# Shaping a minibinder against a sulfotransferase family protein

The target is a sulfotransferase family protein from Alteromonadaceae: MRIAMWSGPRNLSTAMMYAFGARADCAVWDEPFYAPFLHIGGRPDPMLDTIFDKEETNPENVANRCAGLIPDNKSLFYQKHMPQHMLEGFPLDWMDAVKHVFLIRHPARVITSYTKKNGVPTLSDIGVKEQADLFASLTKKHSGTPIVIDSGDIRSNPAAYLEALCNALNIAWDPAMLSWPAGGHKSDGAWAPHWYPEVWKSTGFAGPEGPVPEVPDVLQPLLNEAMGYYKQLAAFKLTLPG

The starting binder has 66 residues: METAFRFDGLFTLYVREEGGFTLRVFYRGRVREKEFPFDDDDEDDGDSSRDAFFNFYRKVKEELKR

Predicted starting complex, target first:
Amino acid sequence: MRIAMWSGPRNLSTAMMYAFGARADCAVWDEPFYAPFLHIGGRPDPMLDTIFDKEETNPENVANRCAGLIPDNKSLFYQKHMPQHMLEGFPLDWMDAVKHVFLIRHPARVITSYTKKNGVPTLSDIGVKEQADLFASLTKKHSGTPIVIDSGDIRSNPAAYLEALCNALNIAWDPAMLSWPAGGHKSDGAWAPHWYPEVWKSTGFAGPEGPVPEVPDVLQPLLNEAMGYYKQLAAFKLTLPG
Amino acid sequence: METAFRFDGLFTLYVREEGGFTLRVFYRGRVREKEFPFDDDDEDDGDSSRDAFFNFYRKVKEELKR
Repeated sequence: MRIAMWSGPRNLSTAMMYAFGARADCAVWDEPFYAPFLHIGGRPDPMLDTIFDKEETNPENVANRCAGLIPDNKSLFYQKHMPQHMLEGFPLDWMDAVKHVFLIRHPARVITSYTKKNGVPTLSDIGVKEQADLFASLTKKHSGTPIVIDSGDIRSNPAAYLEALCNALNIAWDPAMLSWPAGGHKSDGAWAPHWYPEVWKSTGFAGPEGPVPEVPDVLQPLLNEAMGYYKQLAAFKLTLPG
Repeated sequence: METAFRFDGLFTLYVREEGGFTLRVFYRGRVREKEFPFDDDDEDDGDSSRDAFFNFYRKVKEELKR
């Protein structure tokens, strides 16, 4: 089984990859379309030369591998994807060969986290519109609805929500997903030495999030627009029984 | 320790061994720079910082075309 996990920025995307990578039956691929995105988009990265040396830059070849043989004789292939990397003209037919999961986060939390570090975000920097547009496209094309899971829910009860996710995927629950060694994963993308040192310190999910933060008045129009897309996705999110 | 190298002909990238980097341009007597430290929380897997890097780079390139 192949799993595409779609997330926006400032979410648990790498932690989720480490959770799945902790399974003995699962191979992982870190952002398969990032190198094509950099190469075709002409986009800089401090690791650019290393990325182009070690990663596949041809989007057709990446797509064939996403839909192709599962690495290392494993039964699961977890692919950490970002909708923002799917440039116009990139192949989409590989999406028919994978199960789609959308990892979402309340936009007020994304805006607050982004603003603390990177200044004022645009809607595109939030990423939720791109998630919602892809979700709608996949739902329209196929009878199956993609799975949606909220990172706040995962952080509130990782064991219960990861079990619910595994059940929704029709894969066995594996408690190994709740913890991983510090120092990252051997399958981290070539960019990881510059971008992942903080997440490399983690060994499991952080505890519950507090109340949804207040967003400054100047950012309320952005929040309101992002909330529209978030609510479209959140209507389909996994819930626990009872 | 810091390693510096030329990036895209106009920029210098200063990469710190302990993590993080600074992107700087010096062009026609103008200096623009931005520091990109690593986060101190577990919510950042570097994806938003990569986007912020690109946004700063693009903004400076557009300014220099003028």

Every structure and outcome here is a computed prediction, plausible but untested by experiment.

## Position 50 in helix 2

Will R50A let the binder engage the target more strongly? The starting design, our first parent, has no reliable pose, so the partners of its R50 are unknown. The prediction is no, less strongly. The variant has no dependable pose either, so contacts cannot explain the loss.

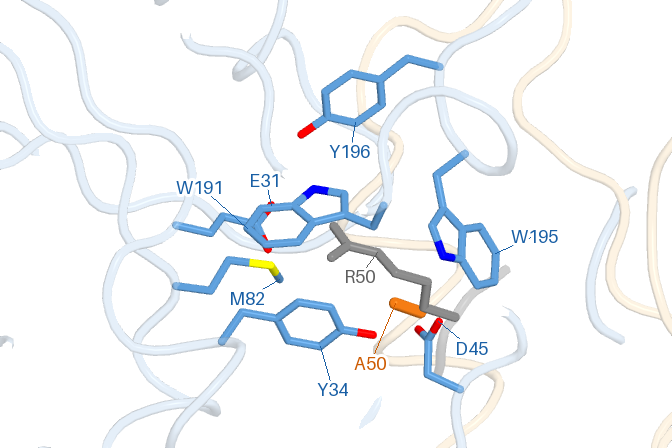
R50A near target E31, Y34 and W195, with the old side chain gray, the new one orange and target residues blue. Dashes in these pictures mark polar contacts in a single prediction; only those that persist from model to model count as bonds in the text.

How does R50H, at the same unplaced arginine, fare against the parent? It fares worse in the model, again without settling on the target. Histidine is shorter and mostly uncharged, so arginine's reach or charge may matter.

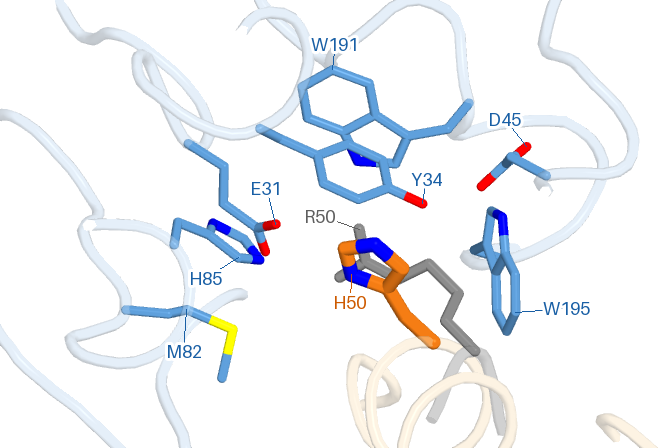
R50H with target E31, Y34, H85 and W195.

Is R50G, which removes that side chain entirely, tolerated without loss of affinity? No, predicted affinity drops, and the pose stays uncertain. Like alanine and histidine, glycine gives up the positive charge, and it may also loosen the helix.

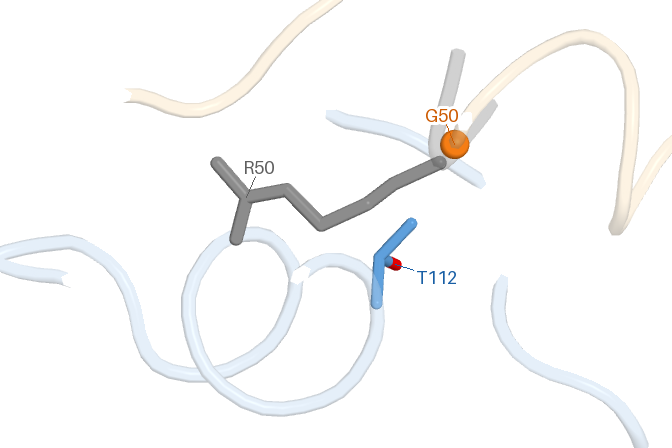
R50G near target T112, with the old binder laid onto the new pose.

## Helix 1 and the following loop

Before E43L goes on an order sheet, does it hurt binding? The binder's E43, in helix 1, has no contacts we can trust. The change is predicted to help, and this variant becomes the parent. The binder now takes a defined pose, with L43 grazing target E198, V199, K201 and S202. With so light a touch, the benefit may come from removing a negative charge near target E198.

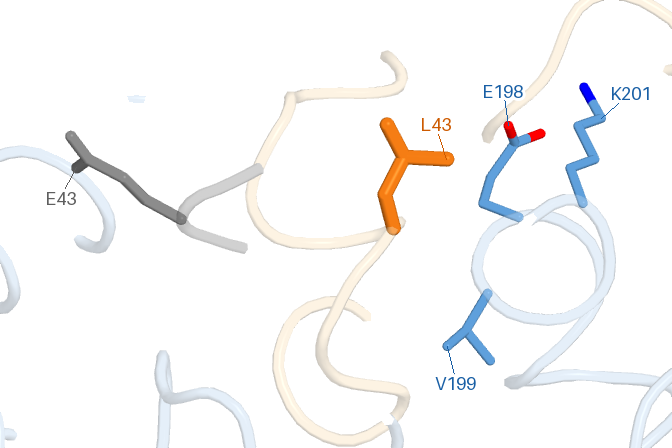
E43L beside target E198, V199 and K201, with the old binder laid onto the new pose.

Will D45K strengthen the binder's hold? Its loop residue D45 hydrogen-bonds to target S13 and the backbone of R10 and N11, and rests against N11. No, the modelled hold is weaker, and the pose becomes uncertain. Backbone NH groups and a hydroxyl make a good nest for a carboxylate, which lysine probably cannot use.

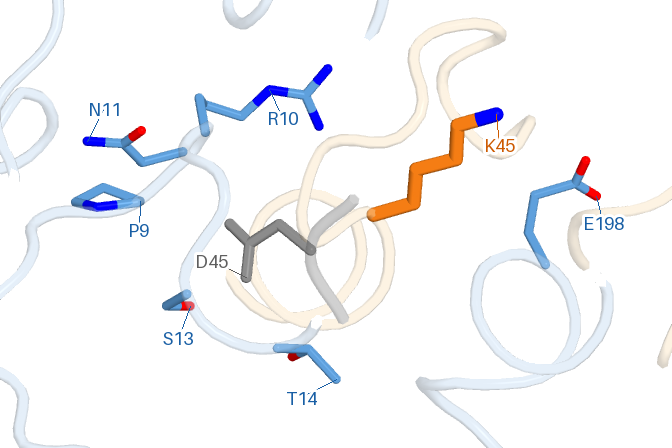
D45K with target R10, N11 and S13.

## Strand 4 and helix 2

How does F36M compare with the parent, whose F36 on strand 4 only brushes target K117? It fares about equally in the prediction and is not kept. Methionine brushes the same lysine, suggesting that this light contact does not need a ring.

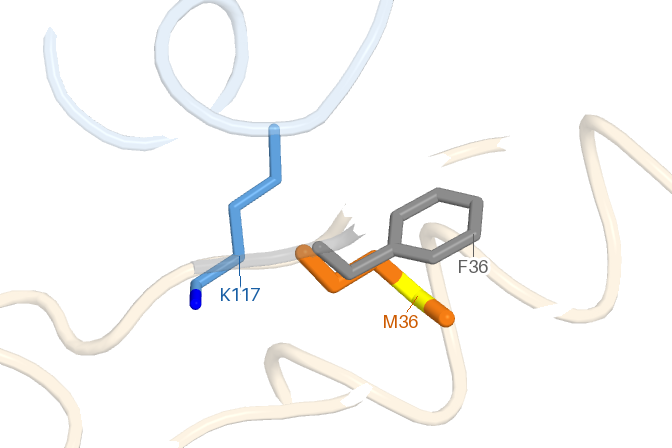
F36M next to target K117.

Can the binder take F53W without losing affinity? Its F53, in helix 2, lies against target P44, P46 and W195. Yes, computed affinity is about unchanged, and the parent stays. Tryptophan keeps those partners and also reaches target D45, but the extra surface apparently adds little.

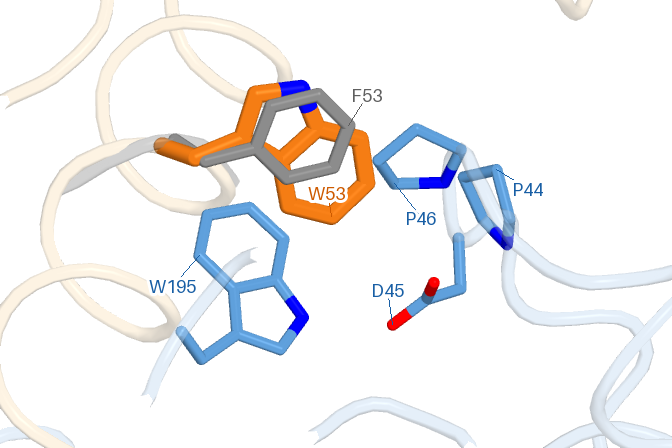
F53W among target P44, D45, P46 and W195.

Does F53D, replacing that same ring against the target's prolines and W195, hurt binding? No, it is predicted to be essentially neutral, and F53 stays. The aspartate only skims target N118 and W195, but the pose shifts, bringing binder F5 onto target D45 and P46, and binder F7 onto target P44. These rings may compensate for the missing one.

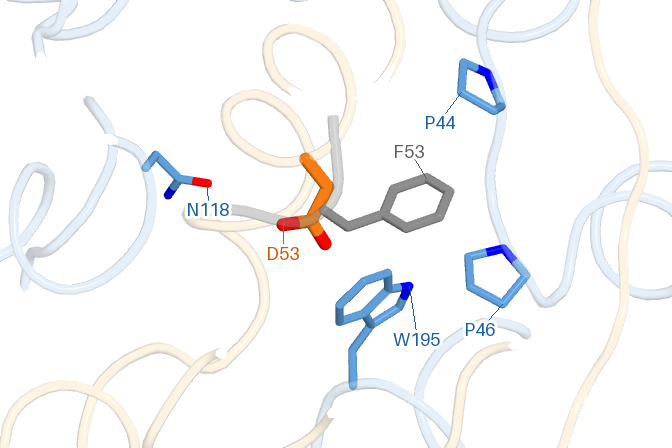
F53D with target P44, P46, N118 and W195.

Will R50K make the binder engage more strongly? In the current parent, R50 forms a salt bridge with target E31 and leans on Y34 and W195, close to the like charge of target K80. No, the model has it binding about as strongly, so R50 remains. Lysine keeps the bridge and both aromatic partners, and adds target W191. Together with the earlier substitutions, this suggests that a long, positive side chain suits the spot.

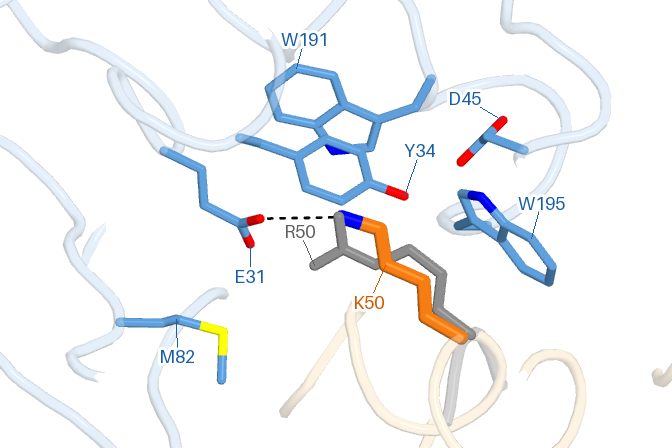
R50K with target E31, Y34, W191 and W195.

## In and around helix 1

How does D42P fare against the parent? Binder D42 pairs with the charge of target K117, touches E198 and shares a backbone hydrogen bond with V199. The variant fares worse in the model and has no convincing pose. Proline lacks both the charge and a backbone NH, and could also distort helix 1.

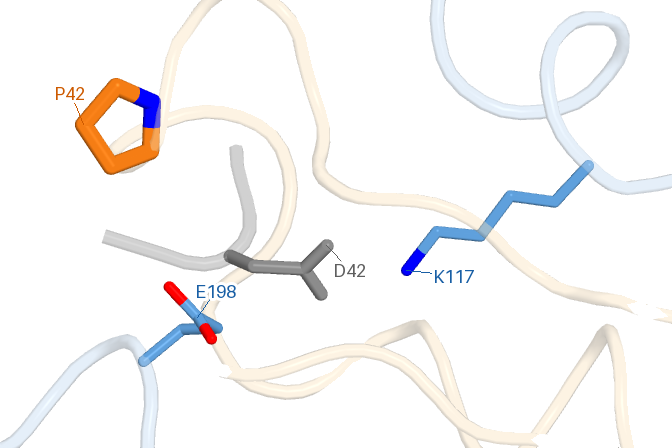
D42P near target K117 and E198, with the variant laid onto the parent's pose.

Is D39H tolerated in the loop before helix 1, where binder D39 sits against target K116? No, affinity is expected to fall. The binder can no longer be placed reliably, perhaps because an acid suits the target's K116 and K117 better than histidine does.

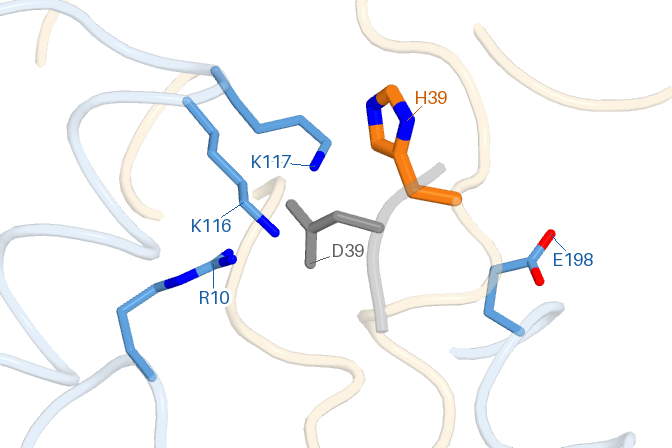
D39H with target R10, K116, K117 and E198.

Would S48H cost any binding? Binder S48, early in helix 2, hydrogen-bonds through its backbone to target R10. No, the computed effect is essentially neutral, and the change is left behind. Histidine lies against the same arginine, plausibly trading one modest contact for another.

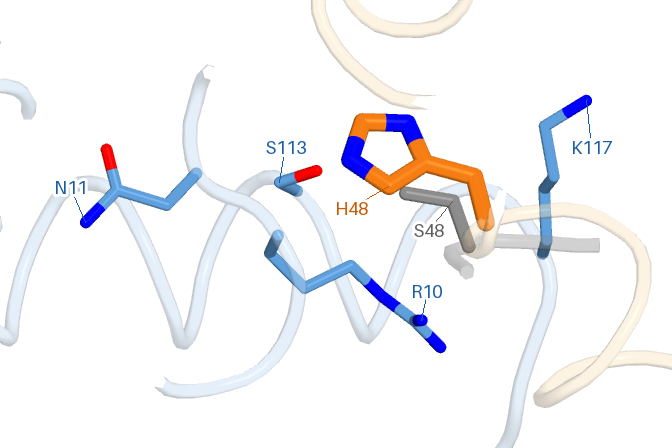
S48H beside target R10, N11, S113 and K117.

## The strands and the face of helix 2

Will E2K tighten the interaction? The binder's E2, on strand 1, makes no lasting contact with the target. Yes, predicted binding is far stronger, and E2K/E43L becomes the parent. K2 has no steady partner either, but binder F7 now meets target P44, binder F38 meets target P197, and binder K34 hydrogen-bonds to the backbone of target K117, while some other contacts lapse. The effect seems indirect, possibly through the binder's charge balance or the way its sheet sits.

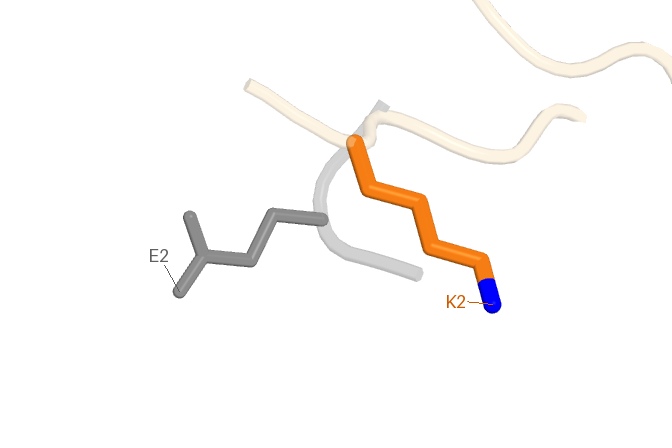
E2K, with the old binder laid onto the new pose and no target residue near enough to draw.

How does A52Y measure up to this parent? Binder A52 nestles against target K117, and its backbone hydrogen-bonds to target N118. The variant is predicted to fare worse. Tyrosine hydrogen-bonds to target R10 and touches Y114, K117 and N118, but binder F7, F38 and L43 lose contacts elsewhere. The bulky ring may nudge the binder out of position.

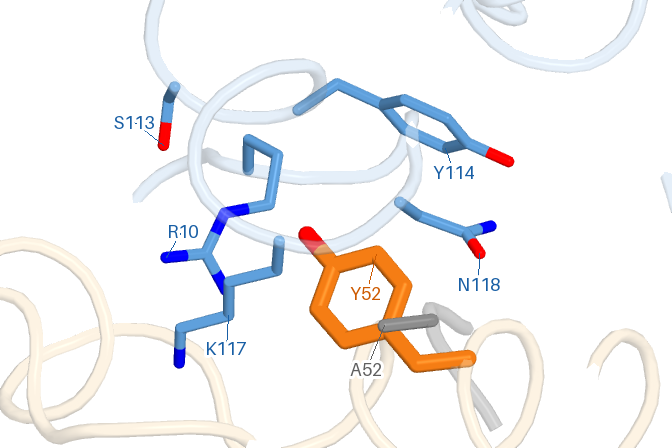
A52Y among target R10, Y114, K117 and N118.

Does affinity survive F53Y, which adds a hydroxyl to the ring lying on target P44, P46 and W195? No, the predicted loss is large. Tyrosine keeps P46 and W195, but both it and binder F7 lose target P44. Size or polarity alone cannot explain this, since tryptophan and aspartate are tolerated in the earlier parent. The current pose may be less forgiving, though the cause remains unclear.

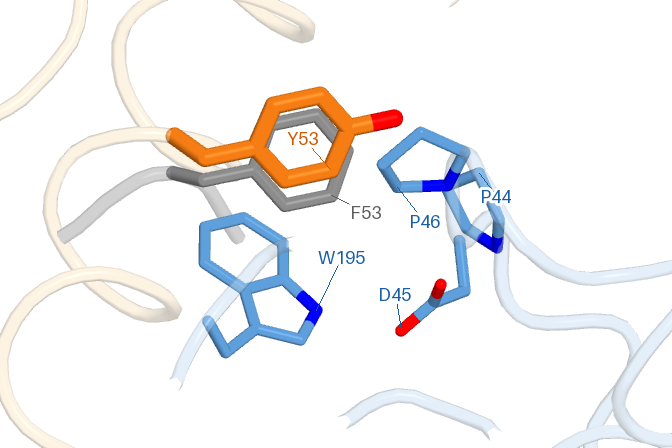
F53Y with target P44, D45, P46 and W195.

Does L13G hurt binding? The binder's L13, on strand 2, rests on target P46. Yes, modelled binding suffers. Glycine makes no persistent target contact, and its flexibility probably weakens the strand as well.

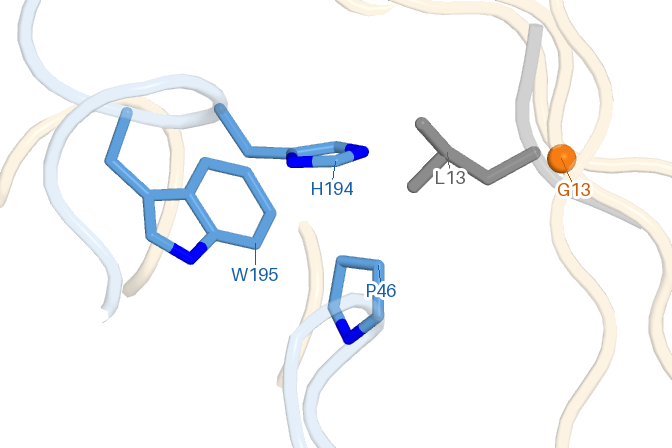
L13G near target P46, H194 and W195.

Will Y14F let the binder grip more strongly? Its Y14, also on strand 2, has no regular partner on the target. Yes, far more strongly in the prediction, and the change is kept. F14 settles against target H194 and W195, while binder M1 reaches target P193 and H194 and binder T3 hydrogen-bonds to that histidine. Some contacts of binder K34, F38 and L43 disappear. Shedding the hydroxyl probably makes the ring easier to bury against this aromatic patch.

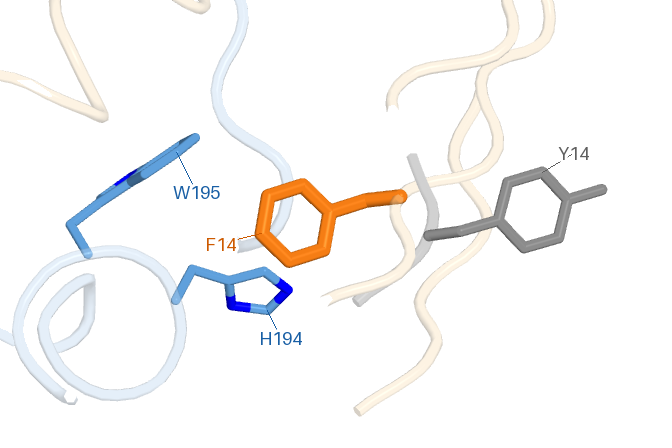
Y14F beside target H194 and W195.

## The whole interface

The best design overall is E2K/Y14F/E43L, predicted to bind far better than the start, with a confidently modelled interface. Its sequence is: MKTAFRFDGLFTLFVREEGGFTLRVFYRGRVREKEFPFDDDDLDDGDSSRDAFFNFYRKVKEELKR

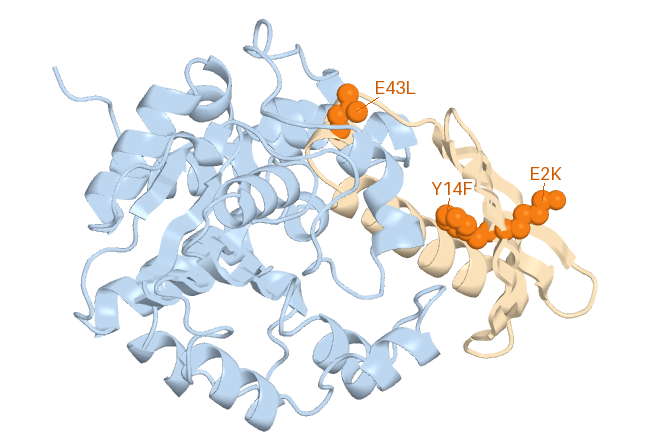
The final complex, with the target pale blue, the binder pale orange and the side chains of E2K/Y14F/E43L as orange spheres.

The predictions favor a binder that places acids precisely. Binder D45 hydrogen-bonds into the target's R10 to S13 stretch, and binder D39 and D42 pair with target K117. The replacement tried at each of these weakens predicted binding. Binder D41, D44, D47 and D51 form further salt bridges with target R105, R155, K80 and R10, respectively, though no trial tests them. At binder position 50, the preference is for arginine or lysine, able to reach target E31 while lying along Y34 and W195.

They also favor nonpolar side chains against the target's prolines and aromatic rings: binder F14 on target H194 and W195, and binder F5, F7 and F53 around target P44 and P46. Leucine is preferred to glycine at binder position 13, and small alanine to tyrosine at 52. Not every acid is useful, since lysine at 2 and leucine at 43 both improve on glutamate despite little direct contact.

The changes to avoid, by these predictions, are removing the acids at binder positions 39, 42 and 45, putting a short, uncharged residue at 50 or glycine at 13, and using tyrosine at 14, 52 or 53.